# Reshaping a minibinder against molybdopterin converting factor, subunit 1

The target was subunit 1 of molybdopterin converting factor, a small sulfur carrier in molybdenum cofactor synthesis.

Target sequence: MKLTLTYGGPFYEKTKKHKEIIELDKNSITVQELVKFLFEQYPELAQFFENNPEKIFEFSTIIVRGRVLIPQDLPRVHLSDGEEVFFLPVVHGGII

Starting minibinder, 64 residues: GASVVDVKLDDLRNWIRTIEDPEAKLEYFREMFEAYVIVFRAQGIPVSDERLREISREILADLQ

This is the structural model for those sequences.
């Protein structure tokens, strides 16, 4: 499957990419599995979030299919071929 | 004072200035702007569609 990833905030800073298309030998993965894959590919990104996908929500917002995710969505939201994931800096609450 | 909408979209404008390719800059802006609007609506941050179009036009003009 192919996923289109758009990077902002810490995700841009630690990957040095604004956008990436990844191809996986799977038909479906969870957002948590995607994040763990990204941590394997980008050690500086993993280090920033202490290898903990839930830490992402302290500094970033994740959007899938037009929905803003919460930490409980990480193991529950599945991604399939052709989908997009947006990683934005945190917006509301002034956390950064 | 400046709203959270104005601050975040101004940050986006400054951020994309680091992209050298004009087509990539424009594509990234449009995608990230749409993503920010989704967040503003989901979080109940008030901003009209007309205000958003106005900000988009201003930033696009600056990026040209």
């Amino acid at each position: 499957m192919k996923l289109t990833l758009t990077y902002g905030g810490p995700f841009y800073e630690k990957t040095k990419k604004h956008k990436e298309i990844i191809e996986l030998d799977k038909n479906s993965i969870t957002v948590q599995e995607l994040v763990k894959f990204l941590f394997e590919q980008y050690p500086e990104l993993a280090q920033f979030f202490e290898n903990n996908p839930e830490k992402i929500f302290e500094f970033s917002t994740i959007i899938v299919r037009g929905r803003v995710l919460i930490p409980q969505d990480l193991p529950r939201v599945h991604l399939s071929d052709g989908e997009e994931v947006f990683f934005l800096p945190v917006v509301h609450g002034g956390i950064i | 004072g400046a709203s959270v909408v104005d601050v975040k979209l101004d940050d986006l404008r400054n951020w994309i200035r680091t992209i050298e390719d004009p087509e990539a800059k424009l594509e990234y802006f449009r995608e990230m702007f749409e993503a920010y609007v989704i967040v503003f609506r989901a979080q109940g941050i008030p901003v009209s569609d007309e205000r958003l179009r106005e900000i988009s036009r201003e930033i696009l003009a600056d990026l040209q």

The site spanned the target's strands, including T6, K19 and the hydrophobic I63, F86 and L88. Target G8, G9, Y12 and H18 lay toward one end, and a loop containing V90, V91 and H92 toward the other. The binder met this surface mainly with its first and second helices.

All structures and outcomes here came from computational prediction, and real binding may differ. Each mutant was made from, and compared with, the best design so far, called the current lead.

## 1. W to E at position 15

With W to E at position 15, predicted binding improved greatly relative to the starting design. In the binder's first helix, the tryptophan had rested against target G8 and Y12. Glutamate instead formed a hydrogen bond to the backbone of target G9. Glycines leave their backbone accessible, so this patch may have suited a polar partner better than a bulky ring. The mutant became the current lead.

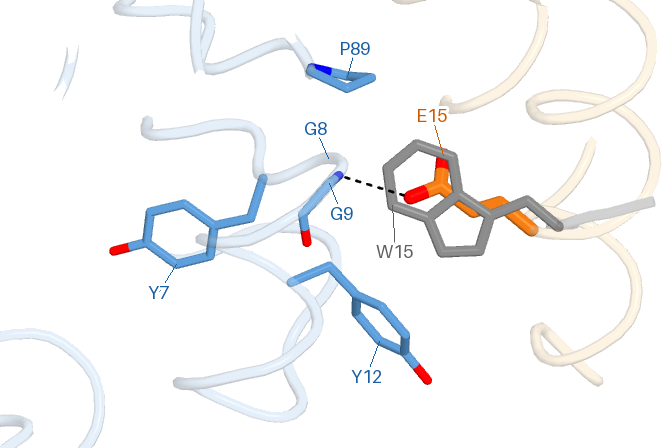
W to E at position 15 near target G8, G9 and Y12, with the old side chain gray, the new one orange and target residues blue. Only one of the repeated predictions is pictured each time, with dashes for its possible hydrogen bonds; a bond that most other predictions lack is treated as absent in the text.

## 2. Q to K at position 43

In a word, the prediction for Q to K at position 43 was better. This second-helix glutamine had lain against target H92. Lysine leaned on target V91, and its backbone formed a hydrogen bond with that of target I95. Binder I45 also gained contact with target G93. Lysine's long hydrocarbon stem may have suited the valine, and the substitution was carried forward.

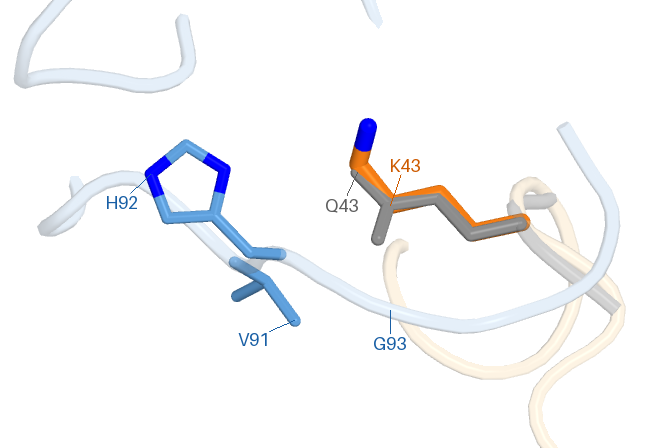
Q to K at position 43, with target V91, H92 and G93.

## 3. E to D at position 20

Introduced into the current lead, E to D at position 20 produced no net change in predicted binding. The substitution shortened a binder loop side chain while preserving its negative charge. Neither version made lasting contact with the target, and glutamate was retained.

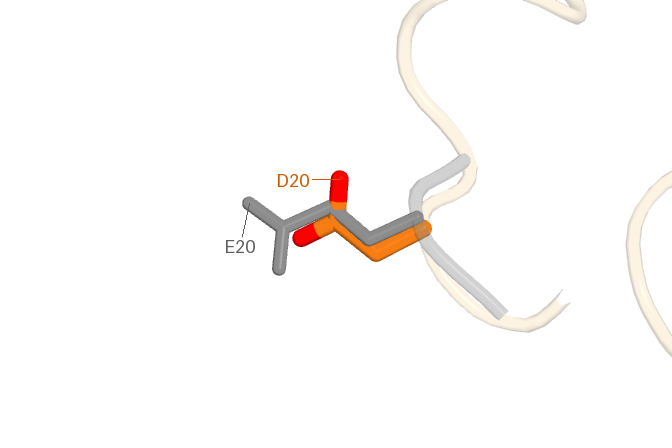
E to D at position 20, with no target residue near enough to draw.

## 4. K to M at position 8

For K to M at position 8, modelled binding deteriorated sharply. The first-helix lysine had touched target V91 and made a hydrogen bond to the backbone of target V90. Methionine lay against target P89 and V91 but could not donate that bond.

Losing it may have mattered in this background, even though binder E15 and T18 picked up hydrogen bonds to target G9 and Y12, respectively. Lysine stayed.

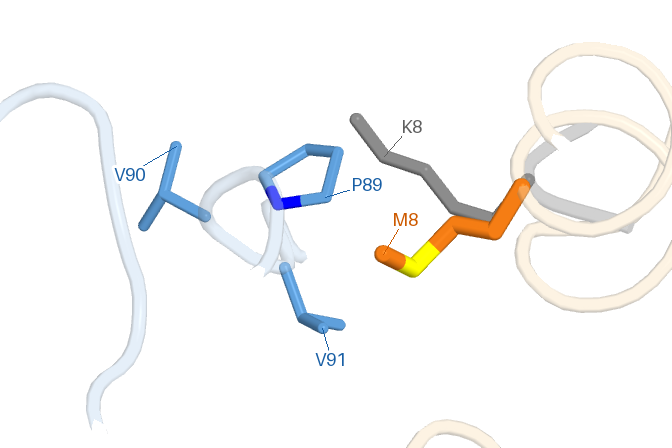
K to M at position 8, with target P89, V90 and V91.

## 5. I to A at positions 16 and 19

Summed up in a word, I to A at both positions 16 and 19 was predicted to be better. Binder I16, in the first helix, had no consistent target partner, while I19, in the following loop, had rested on target H18. Both alanines only grazed that histidine.

Meanwhile, binder E15 gained contact with target G8, a hydrogen bond to the G9 backbone and a backbone-mediated bond to H18. Smaller side chains may have let the helix settle more closely, although neither substitution was tested alone. Both entered the current lead.

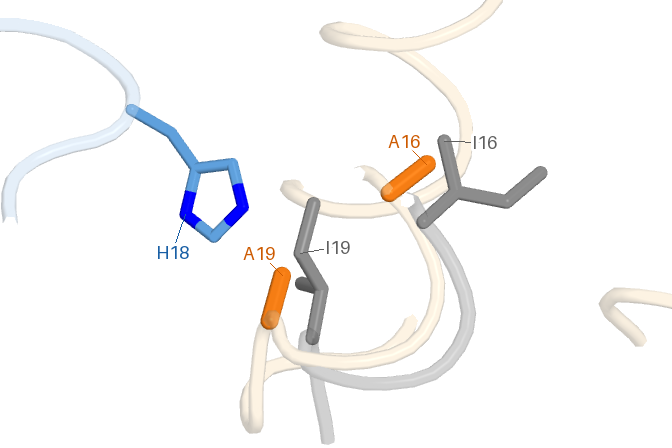
I to A at positions 16 and 19, with target H18.

## 6. E to R at position 15 and I to E at position 38

Introduced together, E to R at position 15 and I to E at position 38 produced a large loss in predicted binding. The mutant could not be placed reliably on the target, so its contacts were unknown.

Arginine reversed the charge of the residue bonded to target G9, while glutamate put a charge where the second helix had met target I63 and G66. Either could have been responsible, and neither was kept.

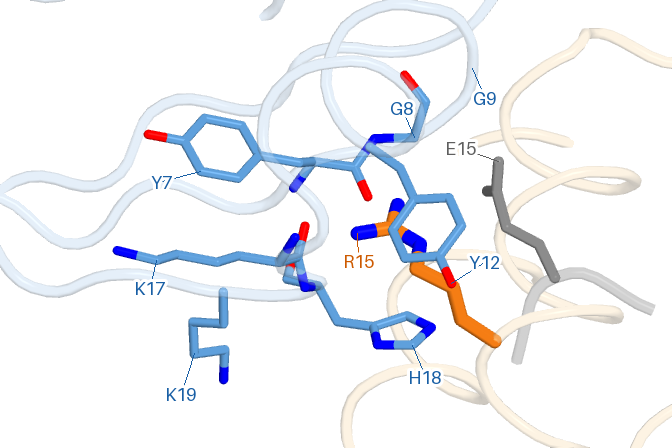
E to R at position 15, overlaid on the earlier design's pose near target G8, G9, Y12 and H18.

## 7. A to P at position 16

With A to P at position 16, expected binding deteriorated severely. Alanine had only brushed target H18, yet the mutant had no convincing bound arrangement. Proline lacks the backbone hydrogen used in helical bonding, so it may have distorted the first helix beside binder E15. Alanine remained.

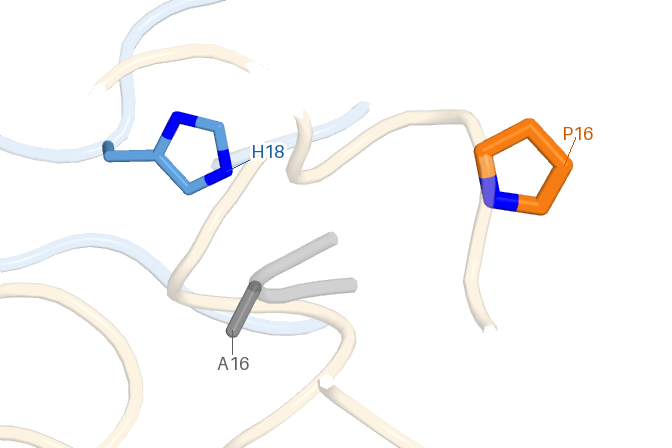
A to P at position 16, overlaid on the earlier design's pose beside target H18.

## 8. K to M at position 8

The one-word prediction for K to M at position 8, now in the lead carrying A16 and A19, was neutral. Methionine again exchanged the hydrogen bond to target V90 for contact with P89, while still touching V91. Binder Y36 lost its contact with target V91.

The same local exchange had been costly in mutant 4. The added contacts around binder E15 perhaps made the lysine's bond less important. The substitution was not adopted.

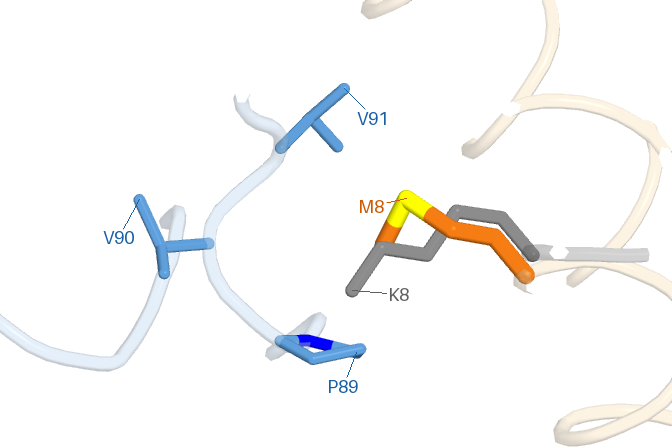
K to M at position 8, beside target P89, V90 and V91.

## 9. M to R at position 32 and K to H at position 43

In the current lead, M to R at position 32 with K to H at position 43 produced a steep loss in computed binding. No dependable complex emerged. In the second helix, M32 had sat against target T6 and L88, while K43 had by now both touched target V91 and bonded to its backbone.

Burying arginine's charge beside a leucine was a plausible cost, but histidine might also have failed to replace lysine. The pair was discarded.

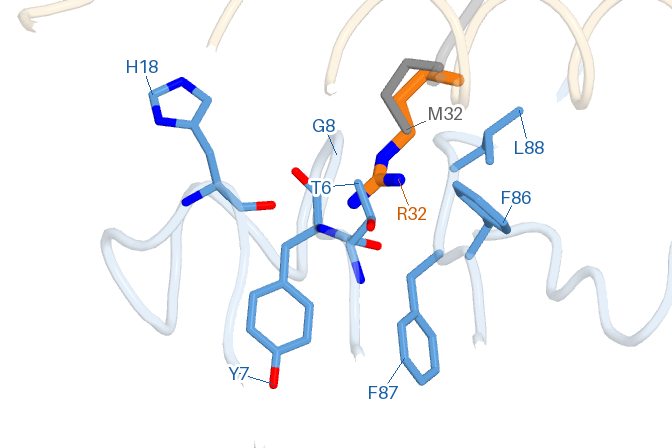
M to R at position 32, overlaid on the earlier design's pose near target T6, F86 and L88.

## 10. D to E at position 6

After D to E at position 6, predicted binding persisted essentially unchanged. Neither acid at this first-helix position engaged the target steadily, so the extra length apparently had nothing to reach. The current lead stood.

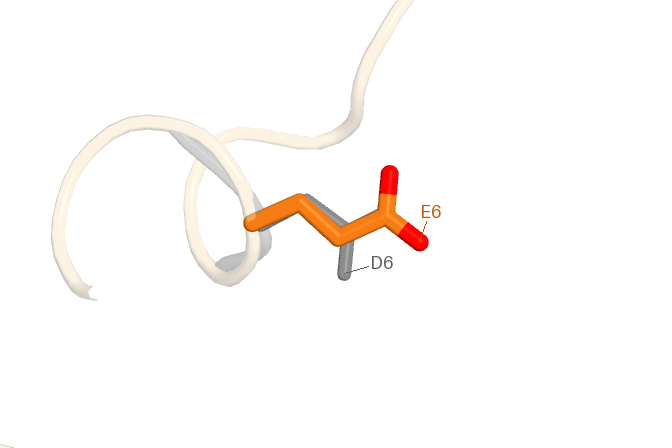
D to E at position 6, with no target residue within drawing range.

## 11. V to A at position 39

Put in a word, the computed effect of V to A at position 39 was neutral. The second-helix valine had touched target I63 and V91. Alanine kept only the V91 contact, but binder A42 gained one with target V68, possibly offsetting the loss. Valine was retained.

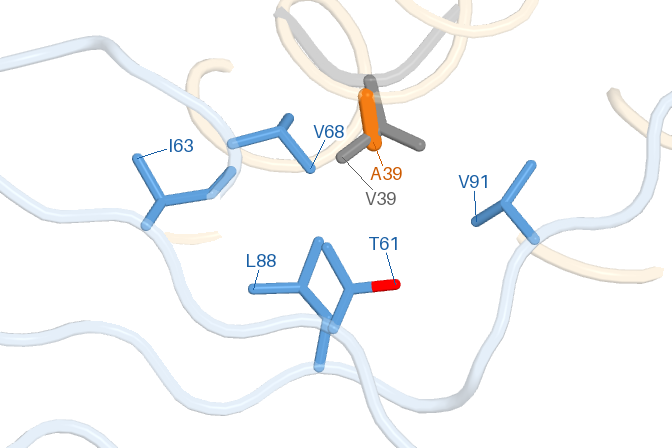
V to A at position 39, with target I63, V68 and V91.

## 12. M to I at position 32 and V to Y at position 39

Together, M to I at position 32 and V to Y at position 39 produced a large loss in modelled binding. The binder's placement became uncertain. Branched isoleucine may have fitted target T6 and L88 less well than flexible methionine, or tyrosine may have crowded target I63 and V91. Crowding would be consistent with the earlier tolerance of alanine, but the effects could not be separated. Neither substitution was kept.

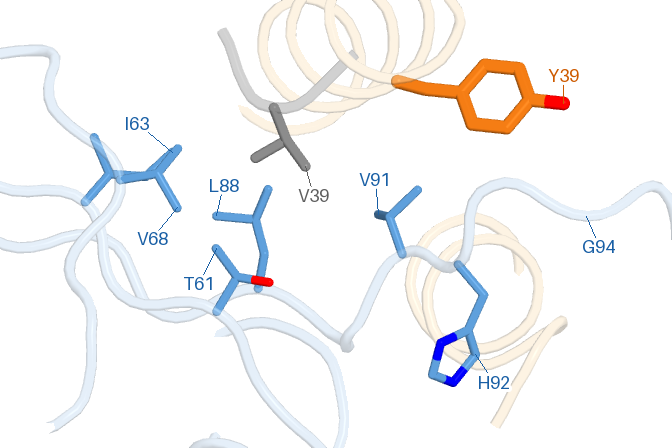
V to Y at position 39, overlaid on the earlier design's pose near target I63, L88 and V91.

## 13. E to D at position 20

When E to D at position 20 was tried in the newer lead, predicted binding deteriorated greatly. Glutamate had no stable target contact, yet the aspartate mutant yielded no trustworthy complex, so contacts did not explain the result. Since mutant 3, nearby binder positions 16 and 19 had become alanines, which might have made the loop more sensitive. Glutamate stayed.

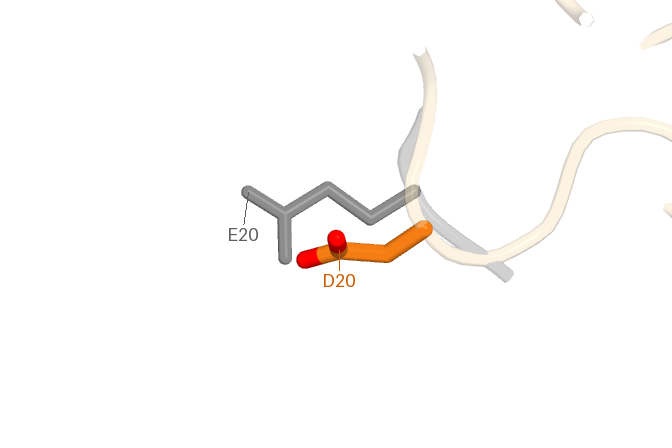
E to D at position 20, overlaid on the earlier design's pose, with no target residue close enough to show.

## 14. Y to H at position 36

In brief, the prediction for Y to H at position 36 was much worse. From the second helix, tyrosine had spanned target L88, P89 and V91, whereas histidine reached only L88. The smaller, more polar ring probably covered this hydrophobic patch less effectively. Tyrosine was kept.

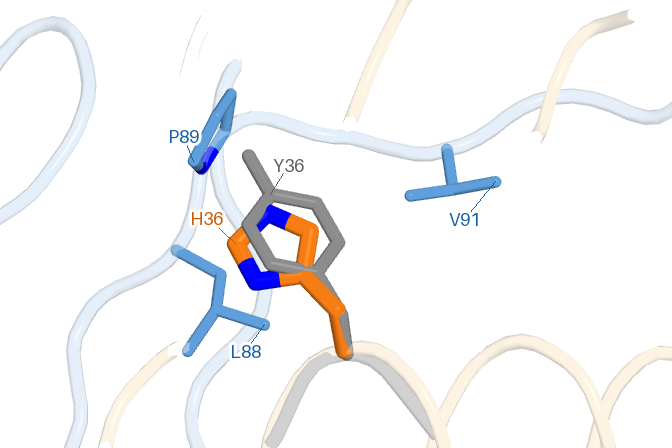
Y to H at position 36, with target L88, P89 and V91.

## 15. I to W at position 38

Introduced into the current lead, I to W at position 38 produced a major loss in expected binding. Isoleucine had fitted against target I63 and G66, and no reliable binding geometry was found with tryptophan. Both are hydrophobic, which suggested that size or shape also mattered here. The current lead was unchanged.

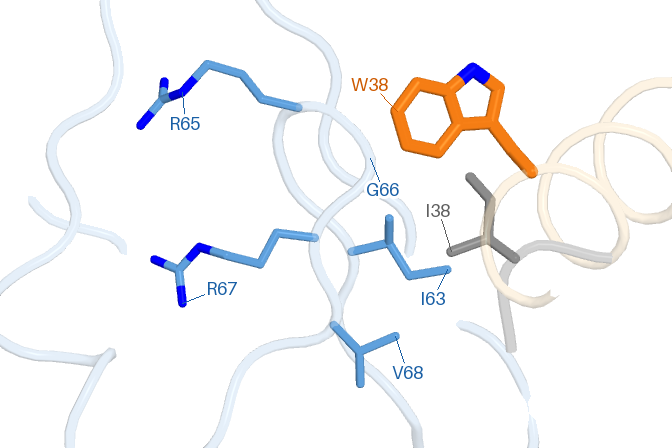
I to W at position 38, with target I63, R65, G66, R67 and V68.

## 16. Y to N at position 28 and E to D at position 31

With Y to N at position 28 and E to D at position 31, computed binding deteriorated sharply. How this mutant sat on the target was unresolved. In the second helix, Y28 had contacted target T6, Y7 and H18 and bonded to the Y7 backbone. Binder E31 had touched target F86 and formed a salt bridge with K19, despite the nearby negative charge of target E84.

Both replacements were shorter and may have fallen short of these partners, though their separate costs were unknown. Neither was carried forward.

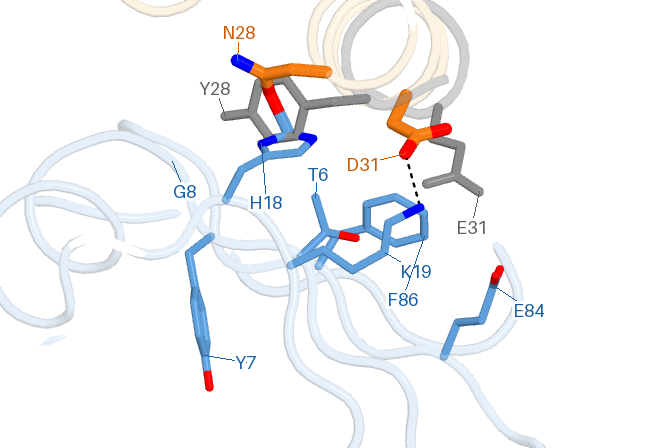
Y to N at position 28 and E to D at position 31, with target T6, Y7, H18, K19, E84 and F86.

## 17. S to T at position 3

In a word, S to T at position 3 was predicted to be neutral. The substitution added a methyl group in the binder's N-terminal loop, where neither residue held a contact with the target. Serine remained.

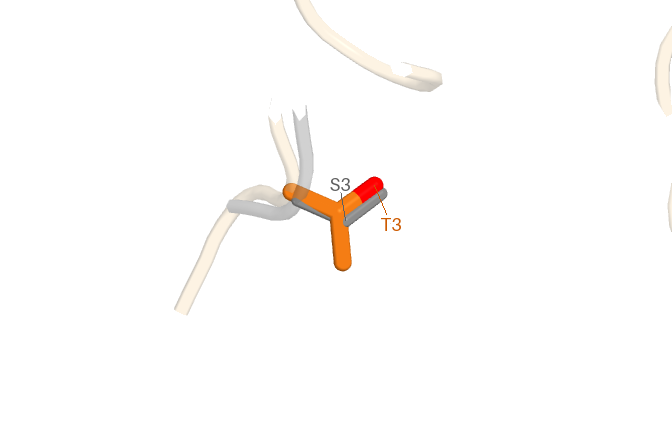
S to T at position 3, with no target residue near enough to show.

## The final design and what the target favored

The best design was mutant 5, with far better predicted binding than the start. It carried W to E at position 15, I to A at positions 16 and 19, and Q to K at position 43.

Final sequence: GASVVDVKLDDLRNEARTAEDPEAKLEYFREMFEAYVIVFRAKGIPVSDERLREISREILADLQ

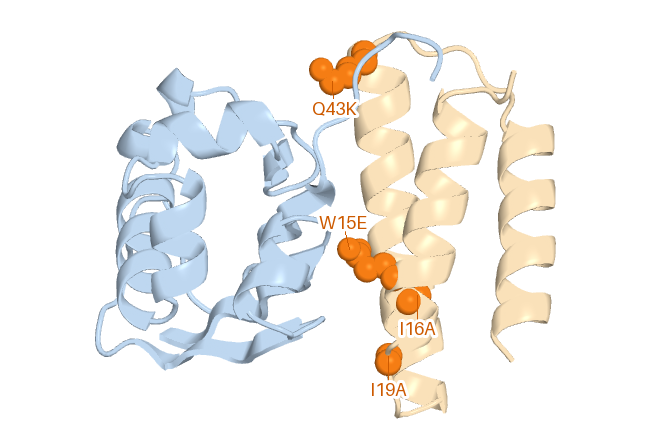
The final complex, with the target pale blue, the binder pale orange and side chains that differ from the start as orange spheres.

The predictions favored a hydrophobic face on the second helix, with binder M32, A35, Y36, I38, V39 and F40 covering target I63, F86, L88, P89 and V91. Single substitutions supported a large aromatic ring at position 36, a moderately sized aliphatic side chain at 38, and either valine or alanine at 39. Position 32 changed only in pairs, and 35 and 40 were never varied.

Around that face, the favored design offered hydrogen bonds to the target's backbone, from binder E15 to G9, Y28 to Y7, K8 to V90 and K43 to V91. Binder T18 bonded to target Y12 and H18, and the acidic binder residues E27 and E31 paired with target K19. Small side chains at binder positions 16 and 19 were favored together.

The predictions argued against proline at binder position 16, histidine at 36 and tryptophan at 15 or 38. Paired substitutions cautioned, less decisively, against new charges or extra bulk in the hydrophobic face and against shortening residues 28 and 31. Methionine at 8 and aspartate at 20 were each neutral in one lead and very costly in another, making lysine and glutamate the safer predicted choices.